A binder for this site had to satisfy two kinds of chemistry at once. The target, a cytoplasmic protein from a Porticoccaceae bacterium (possibly just one domain of it), presented greasy isoleucine and leucine side chains close to serines and acidic glutamates. Covering the greasy parts without stranding polar groups away from water was the problem facing a nanobody.

Target sequence: MIKIPIESLDRSIIFSIIEEFVLREGTDYGAYEVNFQSKIDEIYRKLESDEYSISYDESTESCTIIANVSLDKYCN

Starting nanobody: DVQLVESGGGVVQPGGSLRLSCVASGYTFSIFIMGWYRQAPGKEREKVAHILIDGVTSYADSAKGRFTISRDESKNTVYLQMNSLRPEDTAAYYCRAFSLLTNTHYWGQGTLVTVSS

Folding the sequences together gives this model.
Amino acid sequence: MIKIPIESLDRSIIFSIIEEFVLREGTDYGAYEVNFQSKIDEIYRKLESDEYSISYDESTESCTIIANVSLDKYCN
Amino acid sequence: DVQLVESGGGVVQPGGSLRLSCVASGYTFSIFIMGWYRQAPGKEREKVAHILIDGVTSYADSAKGRFTISRDESKNTVYLQMNSLRPEDTAAYYCRAFSLLTNTHYWGQGTLVTVSS
């Protein structure tokens, strides 16, 4: 897992990455627009506070958003 | 819509050097992880190097110390400088772009590198 430095990305790009992640991970909660936007805003705040990271997994060749506690233990 | 065009391949003697280029069009360079992969005849495609959006690089063990990946955002170009080339480096070399936004990969058509005496 490789941490992507969000300070290198425009804010609008970060929101787009979060939105794509939420759509990819969710199957049912897309029926509630308020819940969707609330989730996006929550993830953005956690990225700002360094609780979450955008990470690239070399083994799966894919990008995801993960809690930093999990990333640190996984990538130790 | 994303196009990657590699160049710089050729035939060199062992110990020689080559510089590969990959010019990208149709996308914003800042959202891509760029990389080089290679495939020798009869073998699976393998990672050689990648470069992150902040310039941090990673190399396969076979490339460390000999190959250098770099990028020039003003030219939408990624480079692979290959030094101290060996016969086992003979392969088709492919440029790859991975979009952080869409979680998708794009590949170039490849450029051939042959290292022989």

Every structure and binding verdict here was computed, and none was measured. Numbering runs sequentially along each chain, without an antibody scheme, and mutations always belong to the binder. Each design was compared with the baseline, the best one up to that point.

## Design 1: D54W+N103Y

D54W+N103Y was expected to hurt. Binder D54, in CDR2, had rested against target P5, while N103, in CDR3, touched target S62 and hydrogen-bonded to the backbone of target C63. With aromatic rings replacing both small polar groups, no reliable pose emerged. Crowding was plausible at either position.

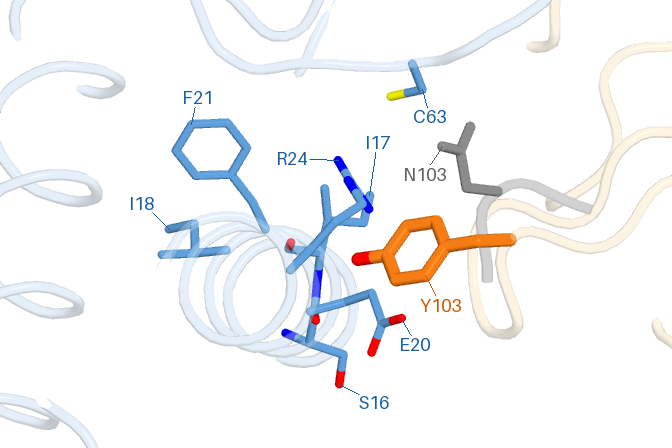
N103Y laid onto the earlier pose near target E20, R24 and C63, with the old side chain gray, the new one orange and target residues blue. Here and below, any dashes link polar atoms that lie close in one sampled model; the text counts only contacts that most of the models share.

## Design 2: F32Y+T104G

F32Y+T104G was expected to help, and became the baseline. Neither position 32 in CDR1 nor 104 in CDR3 touched the target consistently, before or after. Elsewhere, binder R96 gained a salt bridge to target E61. The effect may have been indirect, perhaps through loop shape, but the contacts did not reveal which mutation mattered.

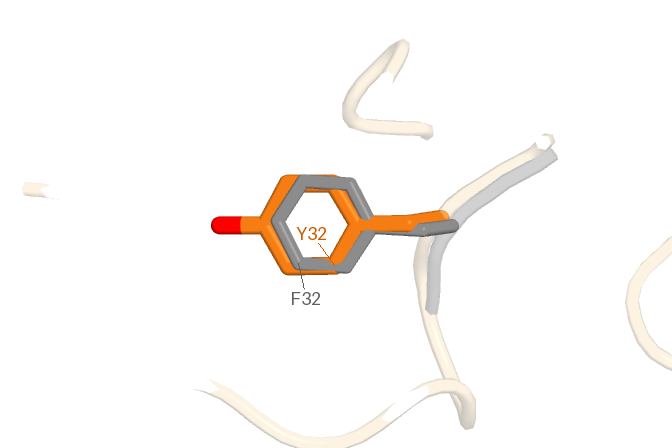
F32Y, with no target residue near enough to draw.

## Design 3: I31V+R96G

I31V+R96G made binding less likely, by the model. Binder I31 in CDR1 had leaned on target I13, and R96 in CDR3 had both the salt bridge to target E61 and a hydrogen bond to target Y56. Valine shortened one side chain, glycine erased the other, and the pose became uncertain. Losing arginine's charge and reach seemed the larger change, though it was not tested alone.

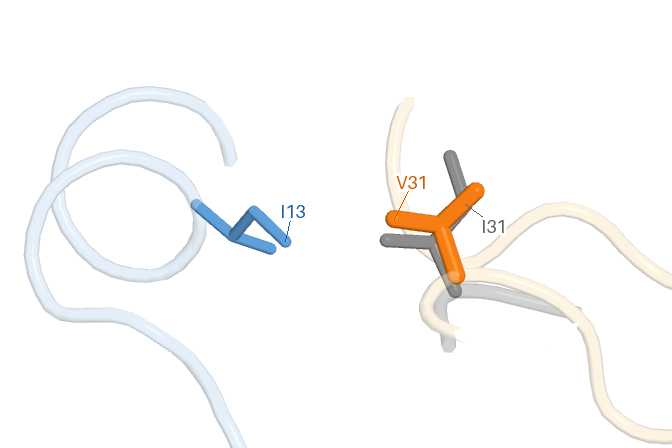
I31V beside target I13.

## Design 4: L101D+H105K

With L101D+H105K, the model judged binding less likely. Both positions lay in CDR3: L101 had covered target S16 and I17, and H105 had lain against target E61, hydrogen-bonding to its backbone. No dependable complex was predicted. Aspartate probably suited this partly greasy helix poorly, especially near target E20, and lysine may not have reproduced histidine's fit.

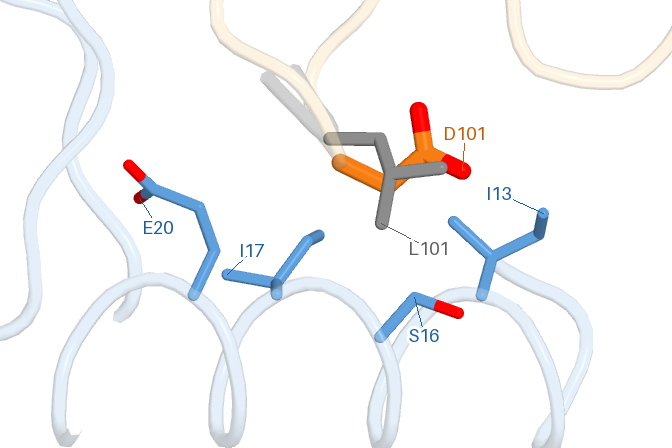
L101D near target I13, S16, I17 and E20.

## Design 5: F98Y+L100V

F98Y+L100V was expected to hurt badly. In CDR3, F98 had sat against target Y56, E61, S62 and C63, with L100 against target I4 and C63. The model could no longer place the nanobody with confidence. An added hydroxyl needs room and a partner, while valine reaches less far than leucine, so either could have spoiled the packing.

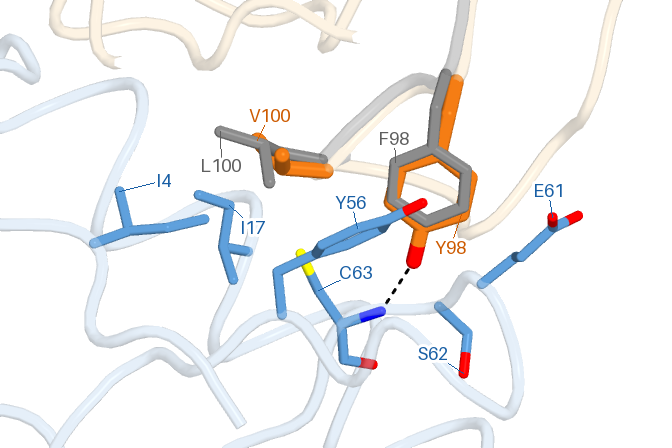
F98Y and L100V among target I4, Y56, S62 and C63.

## Design 6: F29S+L101F

F29S+L101F made binding more likely, by the model, and both mutations were carried forward. Binder L101 had contacted target S16 and I17; F101 lay across target S12, I13 and S16, with a backbone hydrogen bond involving S16. In CDR1, S29 grazed target D10 and I13, where F29 had made no lasting contact.

The pose also shifted. Binder Y27 gained a hydrogen bond to target S12, and Y32 settled against target I4 and Y56. Binder I31, Y37 and H50 lost their contacts with target I13, E61 and E58, respectively. The broad ring plausibly covered the helix better, although the smaller serine may have helped permit the move.

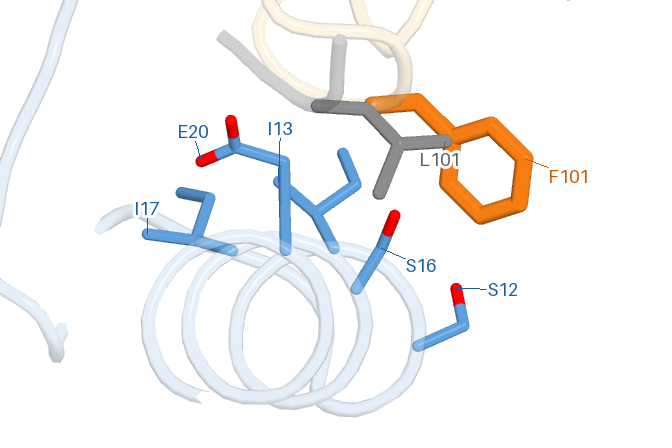
L101F beside target S12, I13, S16 and I17.

## Design 7: S29G+N103G

S29G+N103G left the nanobody far less likely to bind, by the model. Binder S29 had only brushed the target, whereas N103 had nestled against target C63 and hydrogen-bonded to its backbone. The variant had no trustworthy pose. Removing asparagine's amide may have cost an anchor, and the glycines could also have loosened their loops.

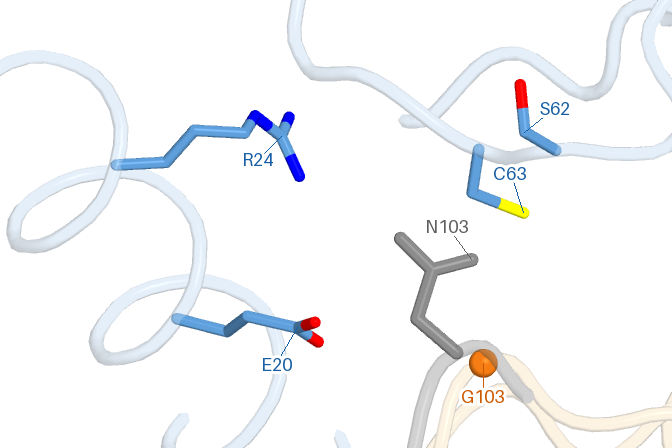
N103G near target E20, R24, S62 and C63.

## Design 8: Y32E+F101L

Y32E+F101L was expected to do serious harm. Binder Y32 had covered target I4 and Y56, and F101 had spanned the helix around target I13. Without those rings, the model found no convincing arrangement. Glutamate was probably a poor fit for a hydrophobic patch, since burying a charge means stripping away its water.

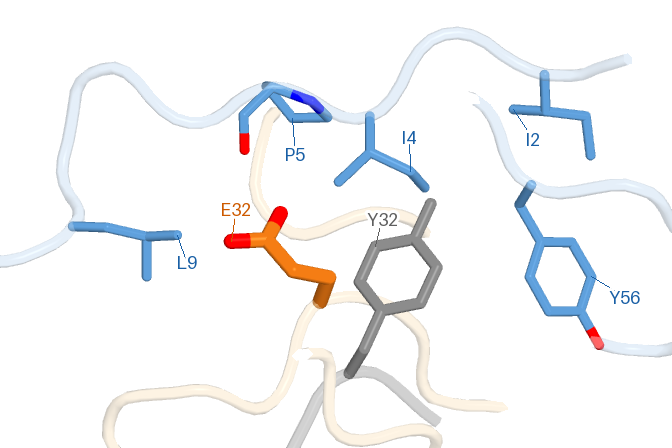
Y32E near target I2, I4, L9 and Y56.

## Design 9: F98Y+N103E

For F98Y+N103E, predicted binding was much less likely. Binder F98 and N103 had both met the target strand at C63, and no credible pose survived their replacement. Unlike asparagine, a charged glutamate side chain cannot donate a hydrogen bond, and it might be repelled by target E20. F98Y had now appeared in two large setbacks, suggesting an unwelcome hydroxyl without proving it.

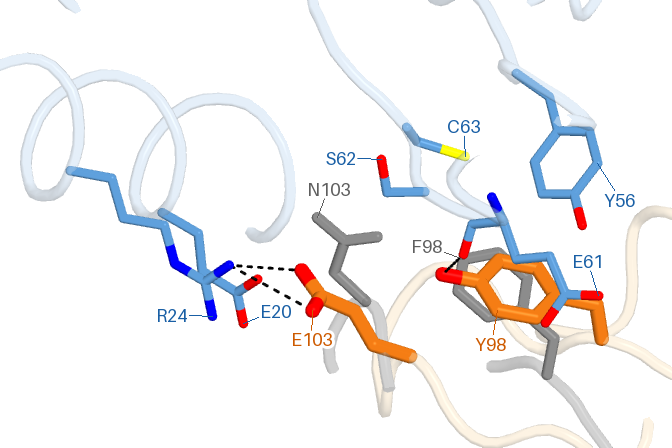
F98Y and N103E near target E20, Y56, S62 and C63.

## Design 10: Y32F+F101L

Y32F+F101L was expected to hurt. Binder F32 kept tyrosine's contacts with target I4 and Y56, but L101 only skimmed target I13 and S16, losing the backbone hydrogen bond. That pointed toward position 101 as the likelier cause. The setback was milder than in design 8, which differed only in having glutamate at 32, so the model preferred a ring to an acid there.

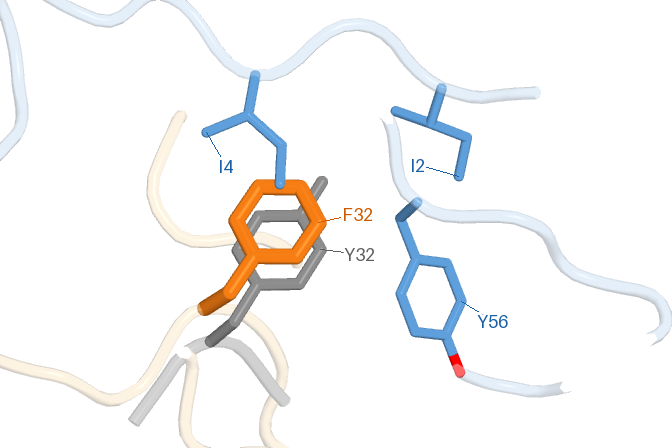
Y32F beside target I2, I4 and Y56.

## Design 11: Y27W+F101N

Y27W+F101N made binding far less likely, by the model. Binder Y27 had hydrogen-bonded to target S12 and rested on I13; tryptophan held neither contact. N101 made only glancing contact with target I13, S16 and E20, in place of phenylalanine's broad coverage. Binder L100 picked up target L9, but this apparently could not offset the thinner coverage of the helix.

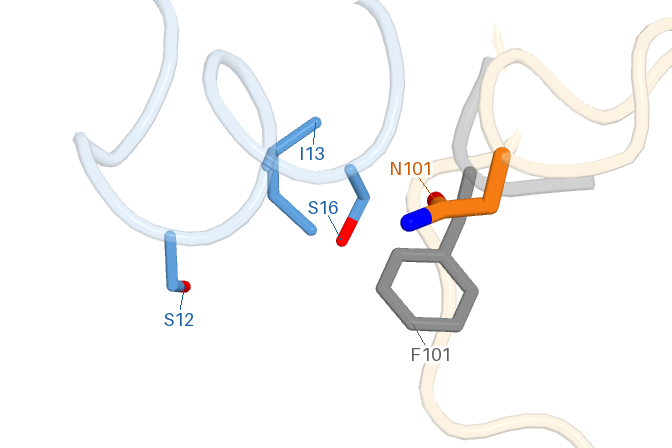
F101N near target S12, I13 and S16.

## Design 12: Y27T+I33F

Y27T+I33F was expected to hurt considerably. These CDR1 positions had served different patches, Y27 meeting target S12 and I13, and I33 meeting target Y56. The predicted placement became unreliable. Threonine kept a hydroxyl but probably lacked tyrosine's reach, while phenylalanine may have been too bulky for isoleucine's spot.

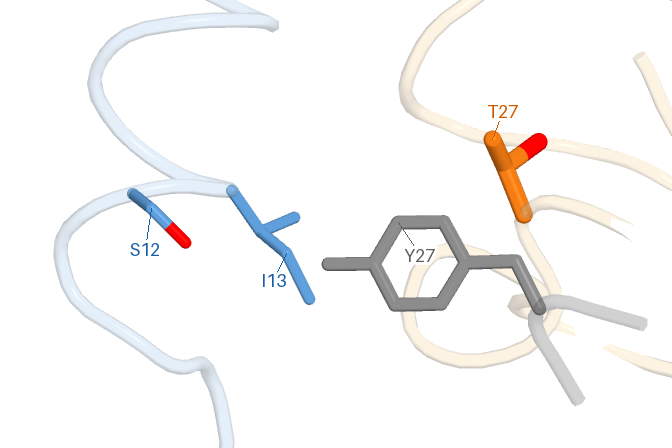
Y27T near target S12 and I13.

## Design 13: L52Y+I53M

L52Y+I53M was expected to help, and this CDR2 pair joined the baseline. Binder Y52 lay against target I2, as leucine had. I53 no longer had a stable contact by this stage, but M53 reached target L9, which binder L100 now also touched. Methionine's long, flexible chain plausibly extended the hydrophobic interface, though its contribution could not be separated from tyrosine's.

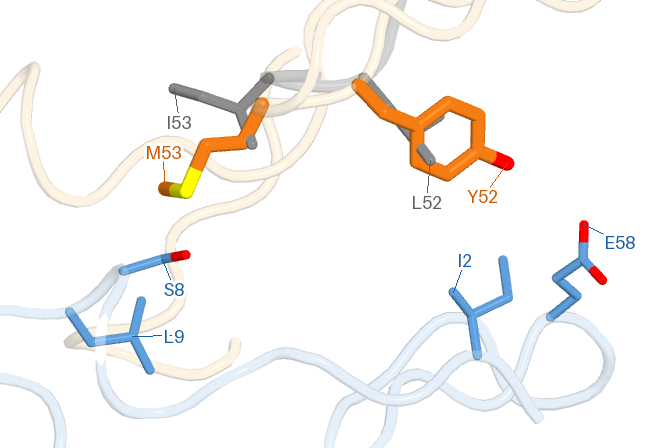
L52Y and I53M near target I2, S8, L9 and E58.

## Design 14: Y32N+F98W

Y32N+F98W sharply reduced the modelled likelihood of binding. Binder Y32 and F98 had shared target Y56, also touching target I4 and the S62–C63 strand, respectively. No well-defined pose remained. Asparagine offered little hydrophobic surface, and tryptophan may have overfilled a space suited to phenylalanine.

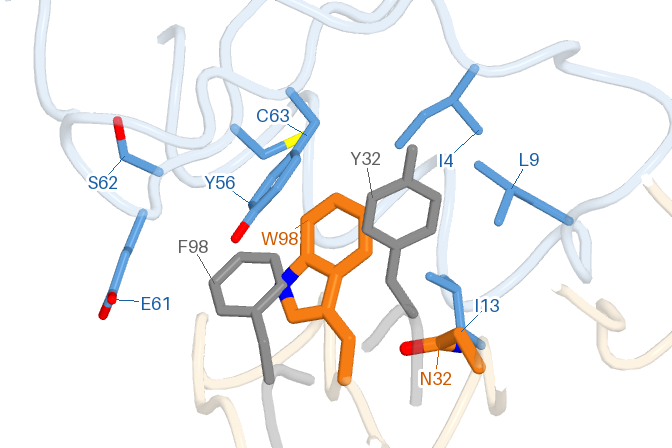
F98W and Y32N around target I4, Y56, S62 and C63.

## Design 15: V56S+S58R

V56S+S58R left the predicted chance of binding about the same, and was not kept. In CDR2, binder position 56 had no consistent contact either way. Binder R58 formed a salt bridge to target E58 that serine had lacked, and framework K47 gained one to target E61. Exposed charges are already well served by water, which may explain why these pairings brought no clear gain.

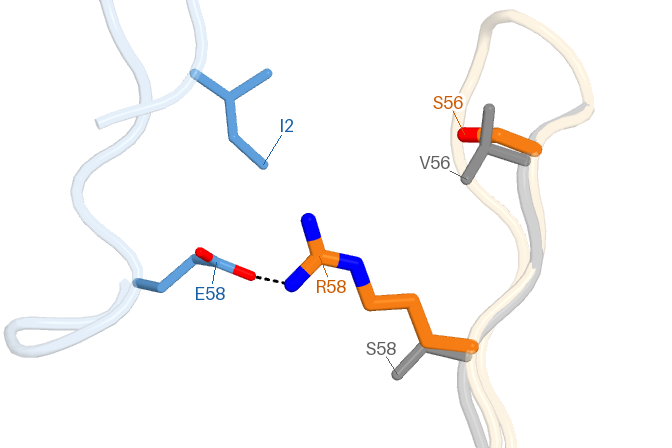
S58R and V56S near target I2 and E58.

## Design 16: Y32F+F101L

Y32F+F101L, applied to the updated baseline, was again expected to hurt. Binder F32 still covered target I4 and Y56, while L101 merely brushed target S16. Binder Y27 also lost target S12 and I13, and S30 lost target I13. This suggested that F101 helped hold CDR1 against the helix, although the missing hydroxyl at 32 could have contributed.

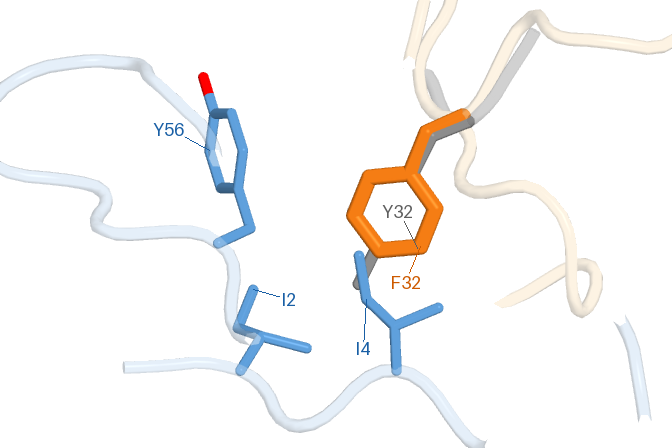
Y32F next to target I2, I4 and Y56.

## What this target wants

The best nanobody was design 13, carrying F29S+F32Y+L52Y+I53M+L101F+T104G. By the model, it was far more likely to bind than the starting design, with moderate confidence in its interface.

Its sequence: DVQLVESGGGVVQPGGSLRLSCVASGYTSSIYIMGWYRQAPGKEREKVAHIYMDGVTSYADSAKGRFTISRDESKNTVYLQMNSLRPEDTAAYYCRAFSLFTNGHYWGQGTLVTVSS

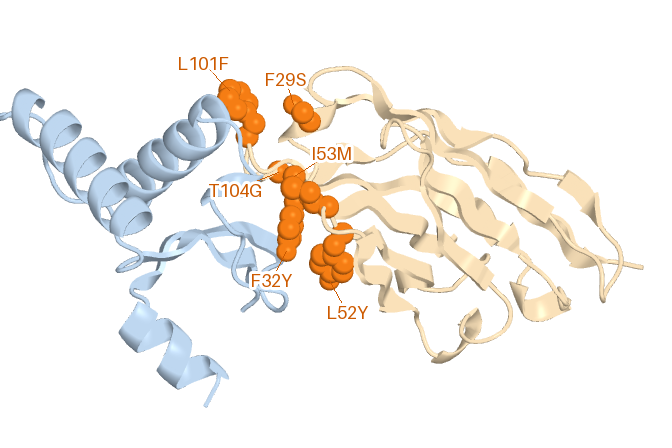
The whole final complex, with the target pale blue, the binder pale orange and side chains that differ from the start as orange spheres.

The predictions favored a hydrophobic center built from CDR3: F98 against target Y56, S62 and C63, L100 against target I4, L9, I13, I17 and C63, and F101 across the helix at target S12, I13 and S16. Around it, binder Y27 met target S12 and I13, a ring at 32 covered target I4 and Y56, and I33 supported the Y56 contact. Binder Y52 and M53 extended the coverage to target I2 and L9.

At the edge, the favored design kept well-placed polar groups: R96 paired with target E61, H105 bonded to that residue's backbone, and N103 bonded to target E20 and the C63 backbone. Extra salt bridges brought no evident benefit.

Because mutations came in pairs, the warnings were mostly inferences. The predictions argued against acids or small polar residues at binder 32 and 101, leucine in place of F101, larger rings at 98, and the replacements tried for Y27, R96 and N103.